Designing a nanobody against a helix-turn-helix protein

The target is a helix-turn-helix domain-containing protein from Actinomycetota, possibly one domain of a longer chain.

Target sequence: MARTAECAAPEGNQDCGEWMTVIEMQEYMRASRNKAYDLIWSGEIDSYRLGRKLLVSRSSVDAYIESRSGRK

Starting nanobody (VHH) sequence: QVQLAESGGGLVQAGGSLRLSCAASGRTDSMYSLGWFRQAPGKERDFVAGIFFHDDPEYYADSVKGRFTITRDNYKNTLYLQMDSLKPEDTAVYYCKGMANSYRSYRSENVWGQGTLVTVSS

Structure prediction before any mutation:
Amino acid sequence: MARTAECAAPEGNQDCGEWMTVIEMQEYMRASRNKAYDLIWSGEIDSYRLGRKLLVSRSSVDAYIESRSGRK
Amino acid sequence: QVQLAESGGGLVQAGGSLRLSCAASGRTDSMYSLGWFRQAPGKERDFVAGIFFHDDPEYYADSVKGRFTITRDNYKNTLYLQMDSLKPEDTAVYYCKGMANSYRSYRSENVWGQGTLVTVSS
Repeated sequence: MARTAECAAPEGNQDCGEWMTVIEMQEYMRASRNKAYDLIWSGEIDSYRLGRKLLVSRSSVDAYIESRSGRK
Repeated sequence: QVQLAESGGGLVQAGGSLRLSCAASGRTDSMYSLGWFRQAPGKERDFVAGIFFHDDPEYYADSVKGRFTITRDNYKNTLYLQMDSLKPEDTAVYYCKGMANSYRSYRSENVWGQGTLVTVSS
């Protein structure tokens, strides 16, 4: 009996390979720590606790950036 | 699932204090954060203060830092917001929010309370 252990992250609304740390999110968005946590708290950025790590969905960050920029 | 219940709102004079409570019940073992938001009339809901349960620090919005203090009672699954030196601009409906893992779908879930009104008169 083999169970796929490719990802602990939710698959329902995020890509499995797209999880990053809050520090990586800050670097990715060029945002302050306060801004990053504001977005997590607002629910605009999906988060998931894996052990001691708080992970964020890259796709949710991309969607947030796209919605604010209005660019194509 | 998880349910959140706020209490402690009311009318207070400027410079006064209030303590809000947010009691979590249900399947709280999957929760990893509790926090407070507020929404003044005609404004968006804004973050006030919150905590992630493991090794993360407490977080405060700049507008309340030094005046508000959060405290978590893990035994009662309750988050408290002590609000001191209240100002009229603190008038809002205060909401408790929790974040929890959904092991069923491997995604996060946001849970909101019903809100409690705080009115600060000048």

The target site spans a helical stretch from Arg33 to Trp41, the loop and strands that follow through Leu54, and residues nearer the N-terminus. Numbering is sequential along each chain, with no antibody scheme. All structures and binding effects here are computed predictions, not measurements.

Each trial edits the nanobody's parent sequence, the best design so far, and is compared with it. The starting design has no reliable bound pose.

1. Q: Is G50D, in CDR2, a good or bad idea for binding?

A: A bad idea; predicted binding drops. The edit puts a charged side chain where there was none, but neither version docks convincingly, so contacts cannot explain the result. The parent sequence stays.

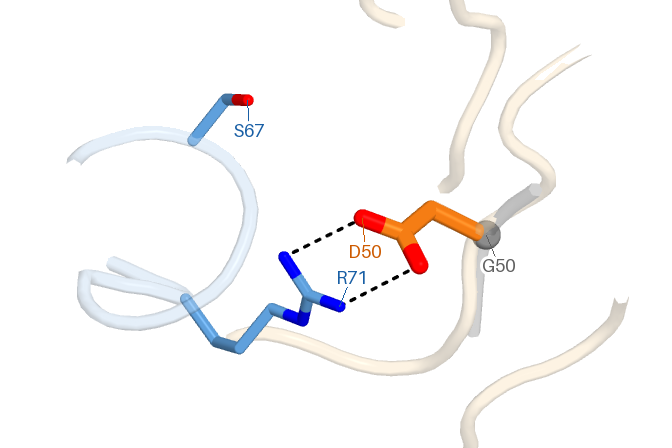
G50D near target Ser67 and Arg71, with the old binder laid onto the new pose; close-ups show the old side chain gray, the new one orange and target residues blue. Dashes in these pictures mark polar contacts in a single prediction; the text follows the consensus of the predictions, so the two can differ.

2. Q: Does P57R, in CDR2, disrupt association with the target?

A: No, predicted association is about the same. The pose is uncertain with either proline or arginine, so this says little about the position. The edit is not kept.

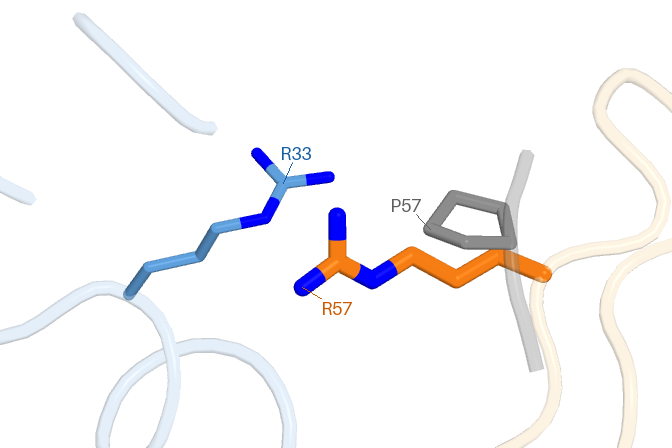
P57R with target Arg33.

3. Q: If I introduce T28V in CDR1 with G50S, P57R and Y59F in CDR2, does binding go down?

A: No, predicted binding rises greatly, and a credible pose appears. Binder Ser50 rests against target Trp41, Phe59 against target Asn34 and Tyr37, and Val28 grazes target Arg49. Binder Arg57 lies against target Tyr37 and Arg33, despite sharing the latter's positive charge. Covering the helix's exposed aromatic rings plausibly helps, but no single edit can be credited. All four enter the parent sequence.

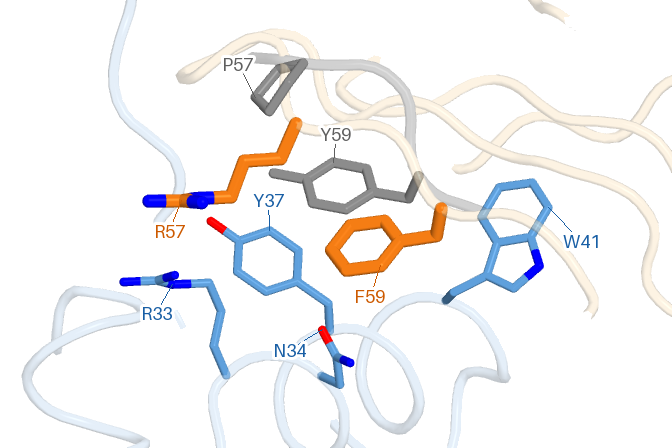
Y59F and P57R with target Arg33, Asn34, Tyr37 and Trp41.

4. Q: Does the S105G variant, edited in CDR3, lose affinity?

A: No, it gains predicted affinity. Neither serine nor glycine makes lasting contact with the target. A backbone hydrogen bond to target Arg49 moves from binder Asp29 to Val28, which hardly explains the gain. Glycine may let CDR3 bend more comfortably. S105G is carried forward.

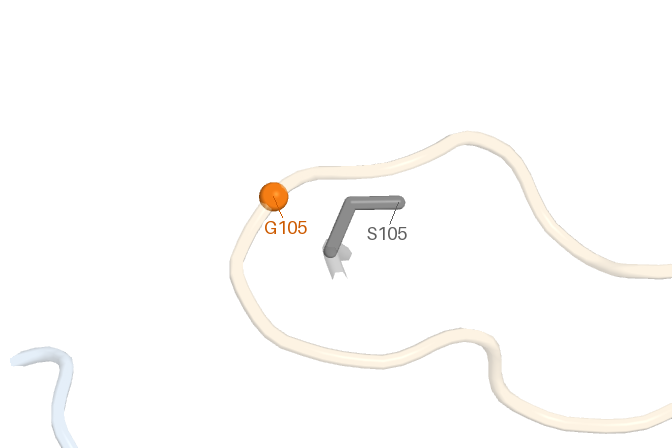
S105G, with no target residue near enough to draw.

5. Q: Is S33Q, in CDR1, a good or bad idea?

A: A bad idea; predicted binding falls. Both side chains touch target Trp41, but with glutamine, binder Lys97 loses its packing on that ring and Arg107 its packing on target Asp46. Binder Met99 newly reaches target Gly43. The longer side chain may crowd the space around the tryptophan. Ser33 stays.

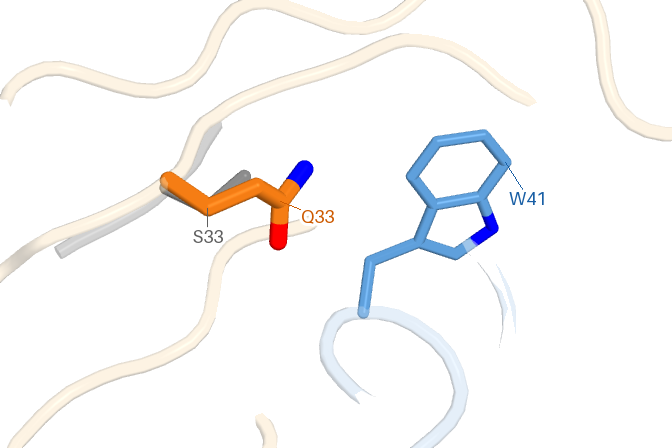
S33Q with target Trp41.

6. Q: Do S30T in CDR1, G35N just beyond it, and F53G and D55N in CDR2 together disrupt association?

A: Yes, predicted association is severely disrupted, and no dependable pose remains. In the parent sequence, Asp55 hydrogen-bonds to target Tyr37, Gly35 brushes target Trp41, and Ser30 and Phe53 brush target Arg49. Added bulk near the tryptophan or an altered CDR2 could be responsible, but the edits cannot be separated. None is kept.

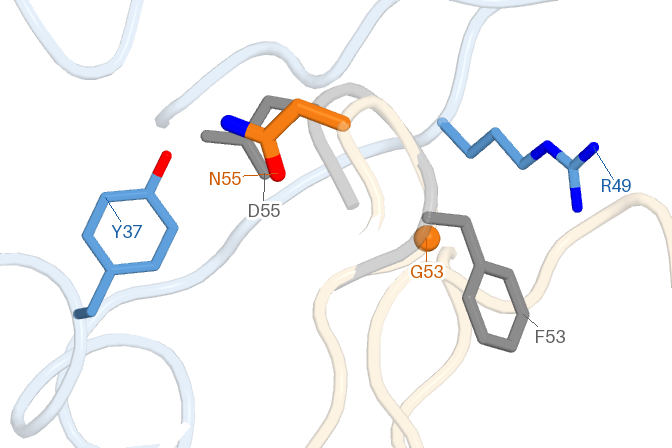
D55N and F53G with target Tyr37 and Arg49, the variant laid onto the earlier design's pose.

7. Q: If I introduce R107Y in CDR3, does binding go down?

A: Yes, it is predicted to drop. Binder Arg107 forms a salt bridge with target Asp46 and hydrogen-bonds to the backbone of target Gly43 and Glu44. Neutral tyrosine retains only the packing on Asp46, so the lost polar contacts are the likely cost. Arg107 stays.

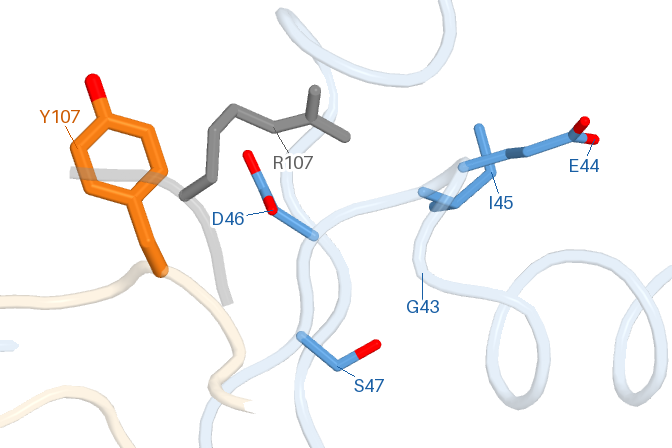
R107Y with target Gly43 through Ser47.

8. Q: Does the variant with S33T in CDR1, F52W and D55K in CDR2, and S102N in CDR3 lose affinity?

A: Yes, much predicted affinity is lost. Binder Thr33 still touches target Trp41, and Asn102, like serine, only skims target Tyr48. Trp52 keeps phenylalanine's contacts with target Tyr37, Ile40 and Trp41 and adds Leu54. However, Lys55 gives up aspartate's hydrogen bond to Tyr37, and binder Arg107 loses its salt bridge. Those losses may outweigh the extra packing, though no edit is isolated. The parent sequence stands.

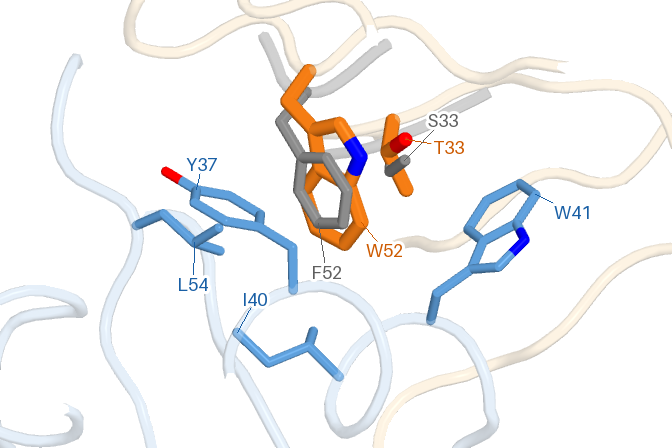
F52W and S33T with target Tyr37, Ile40, Trp41 and Leu54.

9. Q: Is K97R, at the base of CDR3, a good or bad idea?

A: A very bad idea; predicted binding drops sharply. Both residues lie against target Trp41 and hydrogen-bond to its backbone. Binder Ser108 loses a backbone hydrogen bond to target Asp46, but the contacts scarcely explain so large a fall. Arginine's broader tip may fit poorly despite its identical charge. Lys97 stays.

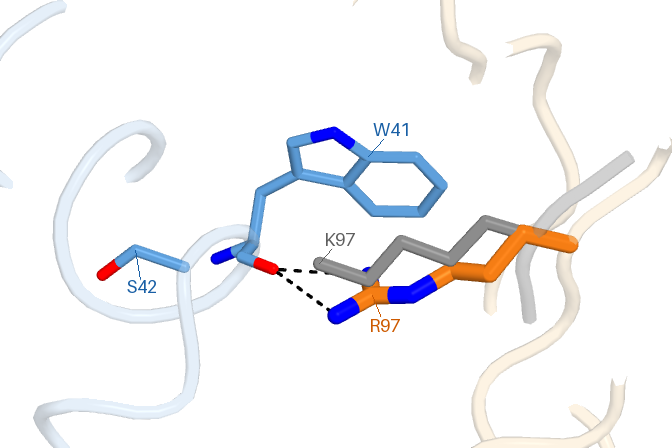
K97R with target Trp41 and Ser42.

10. Q: Does S30D, in CDR1, disrupt association?

A: Yes, predicted association weakens. Aspartate might seem a natural partner for target Arg49, but like serine it only grazes that residue and forms no salt bridge. The contacts leave the loss unexplained, and Ser30 stays.

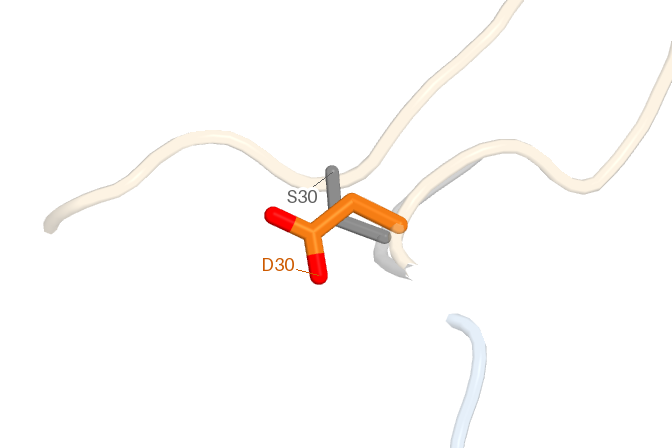
S30D, with no target residue within drawing range.

11. Q: If I introduce F59S in CDR2, does binding go down?

A: Yes, the prediction is weaker binding. Binder Phe59 leans on target Tyr37, whereas serine makes no stable contact. Binder Asp55 gains a salt bridge to target Arg33, and Arg57 a hydrogen bond to target Asn34, but these apparently cannot replace the ring. Phe59 stays.

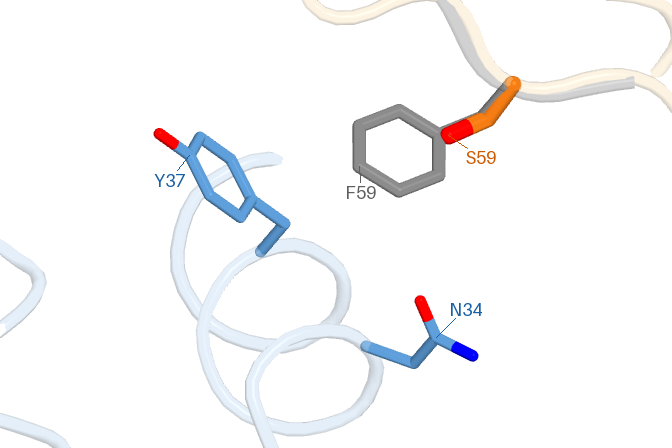
F59S with target Asn34 and Tyr37.

12. Q: Does the M31L variant, edited in CDR1, lose affinity?

A: No, predicted affinity is preserved. This position hydrogen-bonds to target Arg49 through its backbone, which leucine supplies equally well. Binder His54 picks up contact with target Lys53, to no clear benefit. Met31 stays.

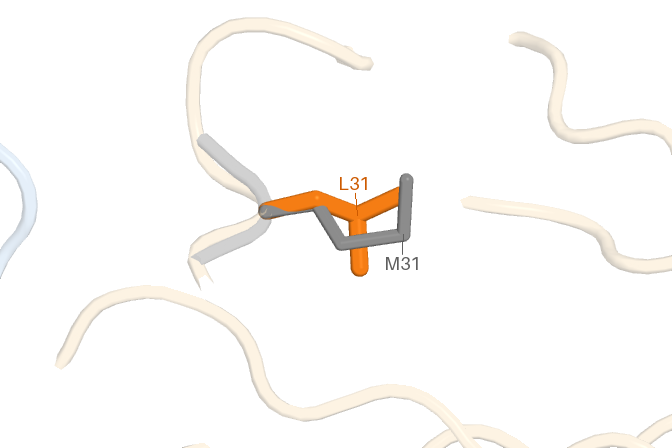
M31L, with no target residue close enough to show.

13. Q: Is R107N, in CDR3, a good or bad idea?

A: A bad idea; predicted binding drops. Asparagine still touches target Asp46, but loses arginine's salt bridge and its hydrogen bonds to the target loop. It is probably too short, as well as uncharged. Arg107 stays.

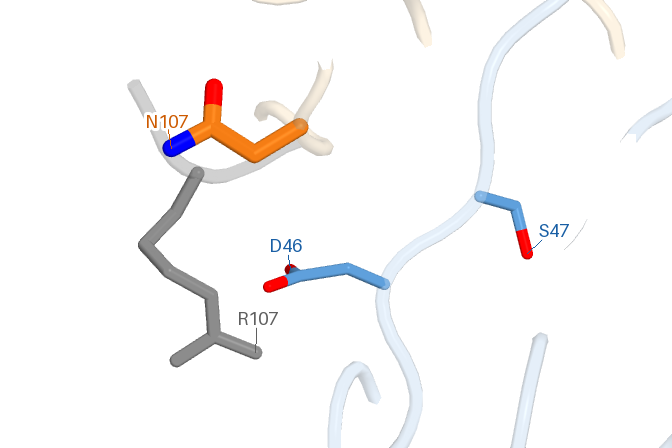
R107N with target Asp46 and Ser47, the old binder laid onto the new pose.

14. Q: Does N110H, in CDR3, disrupt association?

A: Yes, and the predicted disruption is large. Asparagine lightly touches target Trp41 and Ser42; histidine also brushes Ile40 and Gly43. Binder Tyr32 and Ser108 gain hydrogen bonds to target Ser47, while Arg107 loses its packing and salt bridge with target Asp46. The ring may push CDR3 out of position. Asn110 stays.

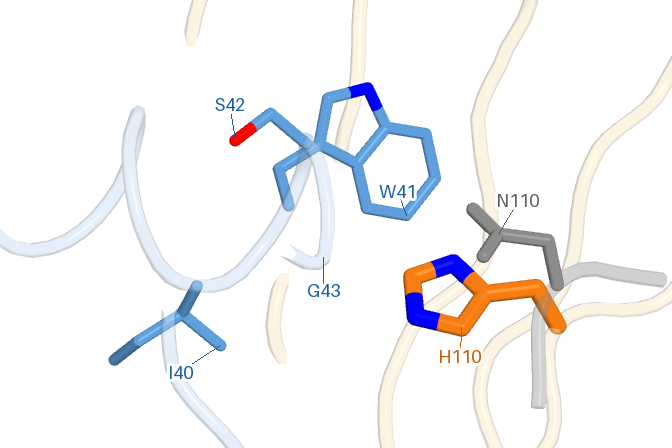
N110H with target Ile40, Trp41, Ser42 and Gly43.

15. Q: If I introduce Y32H in CDR1, does binding go down?

A: No, predicted binding goes up. Tyrosine sits against target Ser47, Arg49 and Leu54. Histidine keeps the latter two contacts and hydrogen-bonds to Ser47. Binder Met99 now meets target Ile40, and Ser108 trades its bond to target Asp46 for backbone pairing with Ser47. The smaller polar ring may seat the binder better along this strand. Y32H joins the parent sequence.

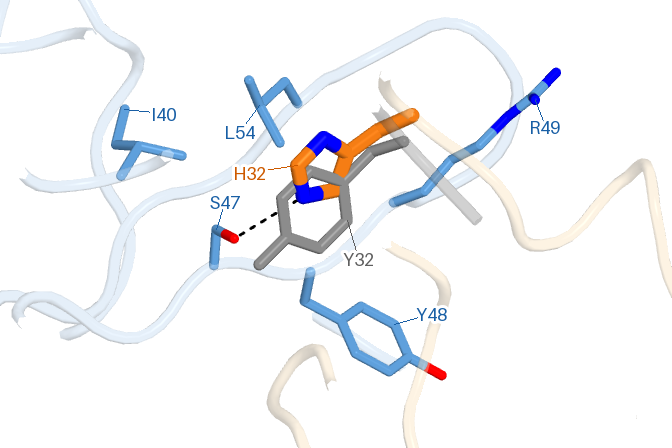
Y32H with target Ile40, Ser47, Tyr48, Arg49 and Leu54.

16. Q: Does the R107Y variant of this new parent sequence lose affinity?

A: No, predicted affinity holds steady. With His32 present, binder Arg107 merely rests against target Asp46, and tyrosine does likewise. Binder Tyr106 gains contact and a hydrogen bond with target Gly12. Unlike in trial 7, there is no salt bridge to lose, which probably explains the difference. The edit is not kept.

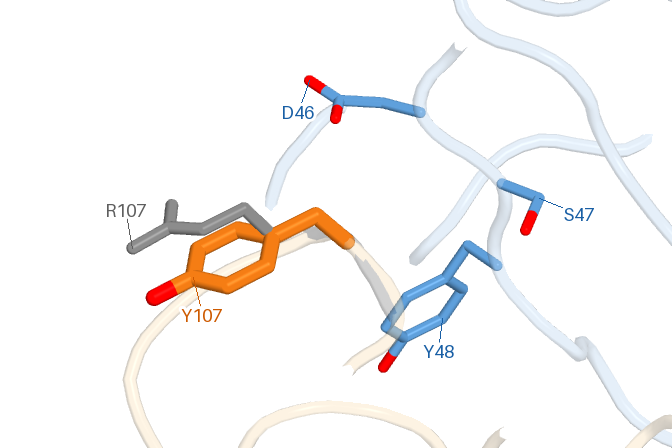
R107Y with target Asp46, Ser47 and Tyr48.

17. Q: Is F59L, in CDR2, a good or bad idea?

A: A bad idea; predicted binding falls. Phenylalanine covers target Asn34 and Tyr37, while leucine reaches only Tyr37. The polar contacts gained in trial 11 reappear, again without compensating. A broad, flat ring seems to suit this helix surface best. Phe59 stays.

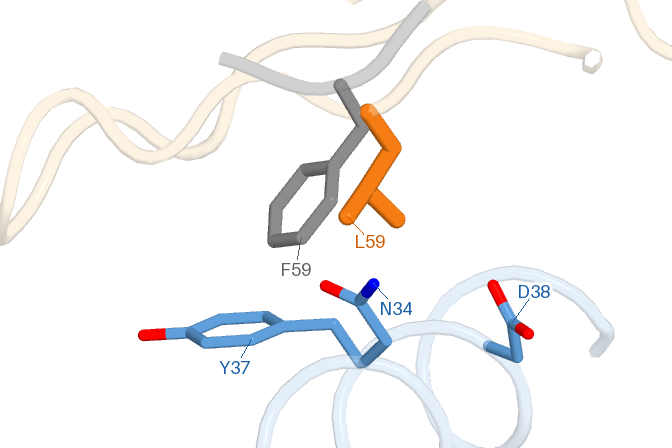
F59L with target Asn34, Tyr37 and Asp38.

The best design comes from trial 15 and carries T28V, Y32H, G50S, P57R, Y59F and S105G. Its modelled interface is confident, and its predicted binding far exceeds the start's.

Final sequence: QVQLAESGGGLVQAGGSLRLSCAASGRVDSMHSLGWFRQAPGKERDFVASIFFHDDREFYADSVKGRFTITRDNYKNTLYLQMDSLKPEDTAVYYCKGMANSYRGYRSENVWGQGTLVTVSS

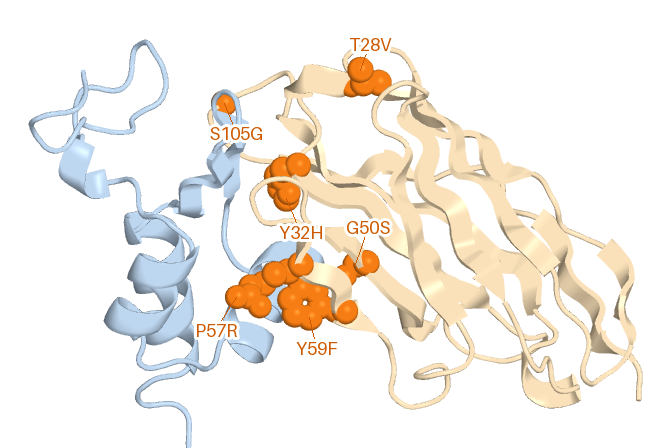
The final complex, with the target pale blue, the binder pale orange and side chains that differ from the start as orange spheres.

The predictions favor a binder that encloses target Trp41 and Tyr37. Around Trp41 sit small binder residues Ser33 and Ser50, hydrophobic Phe37, Phe47, Phe52 and Met99, and Lys97, which also bonds to its backbone. Tyr37 takes aromatic packing from binder Phe52 and Phe59 and hydrogen bonds from His54 and Asp55, though of these only position 59 is tested alone.

Along the target strand, the predictions favor hydrogen bonding: binder His32 and Ser108 to Ser47, and the backbone of Asp29 and Met31 to Arg49. In CDR3, Tyr106 covers target Pro10, Trp19 and Tyr48, glycine is preferred to serine at 105, and arginine at 107 seems to matter only when it makes polar contacts with the Asp46 loop.

The predictions argue against bulkier residues near Trp41 (Gln33, Arg97 or His110 in the binder), against aspartate at binder position 30, and against replacing the ring at 59 with serine or leucine.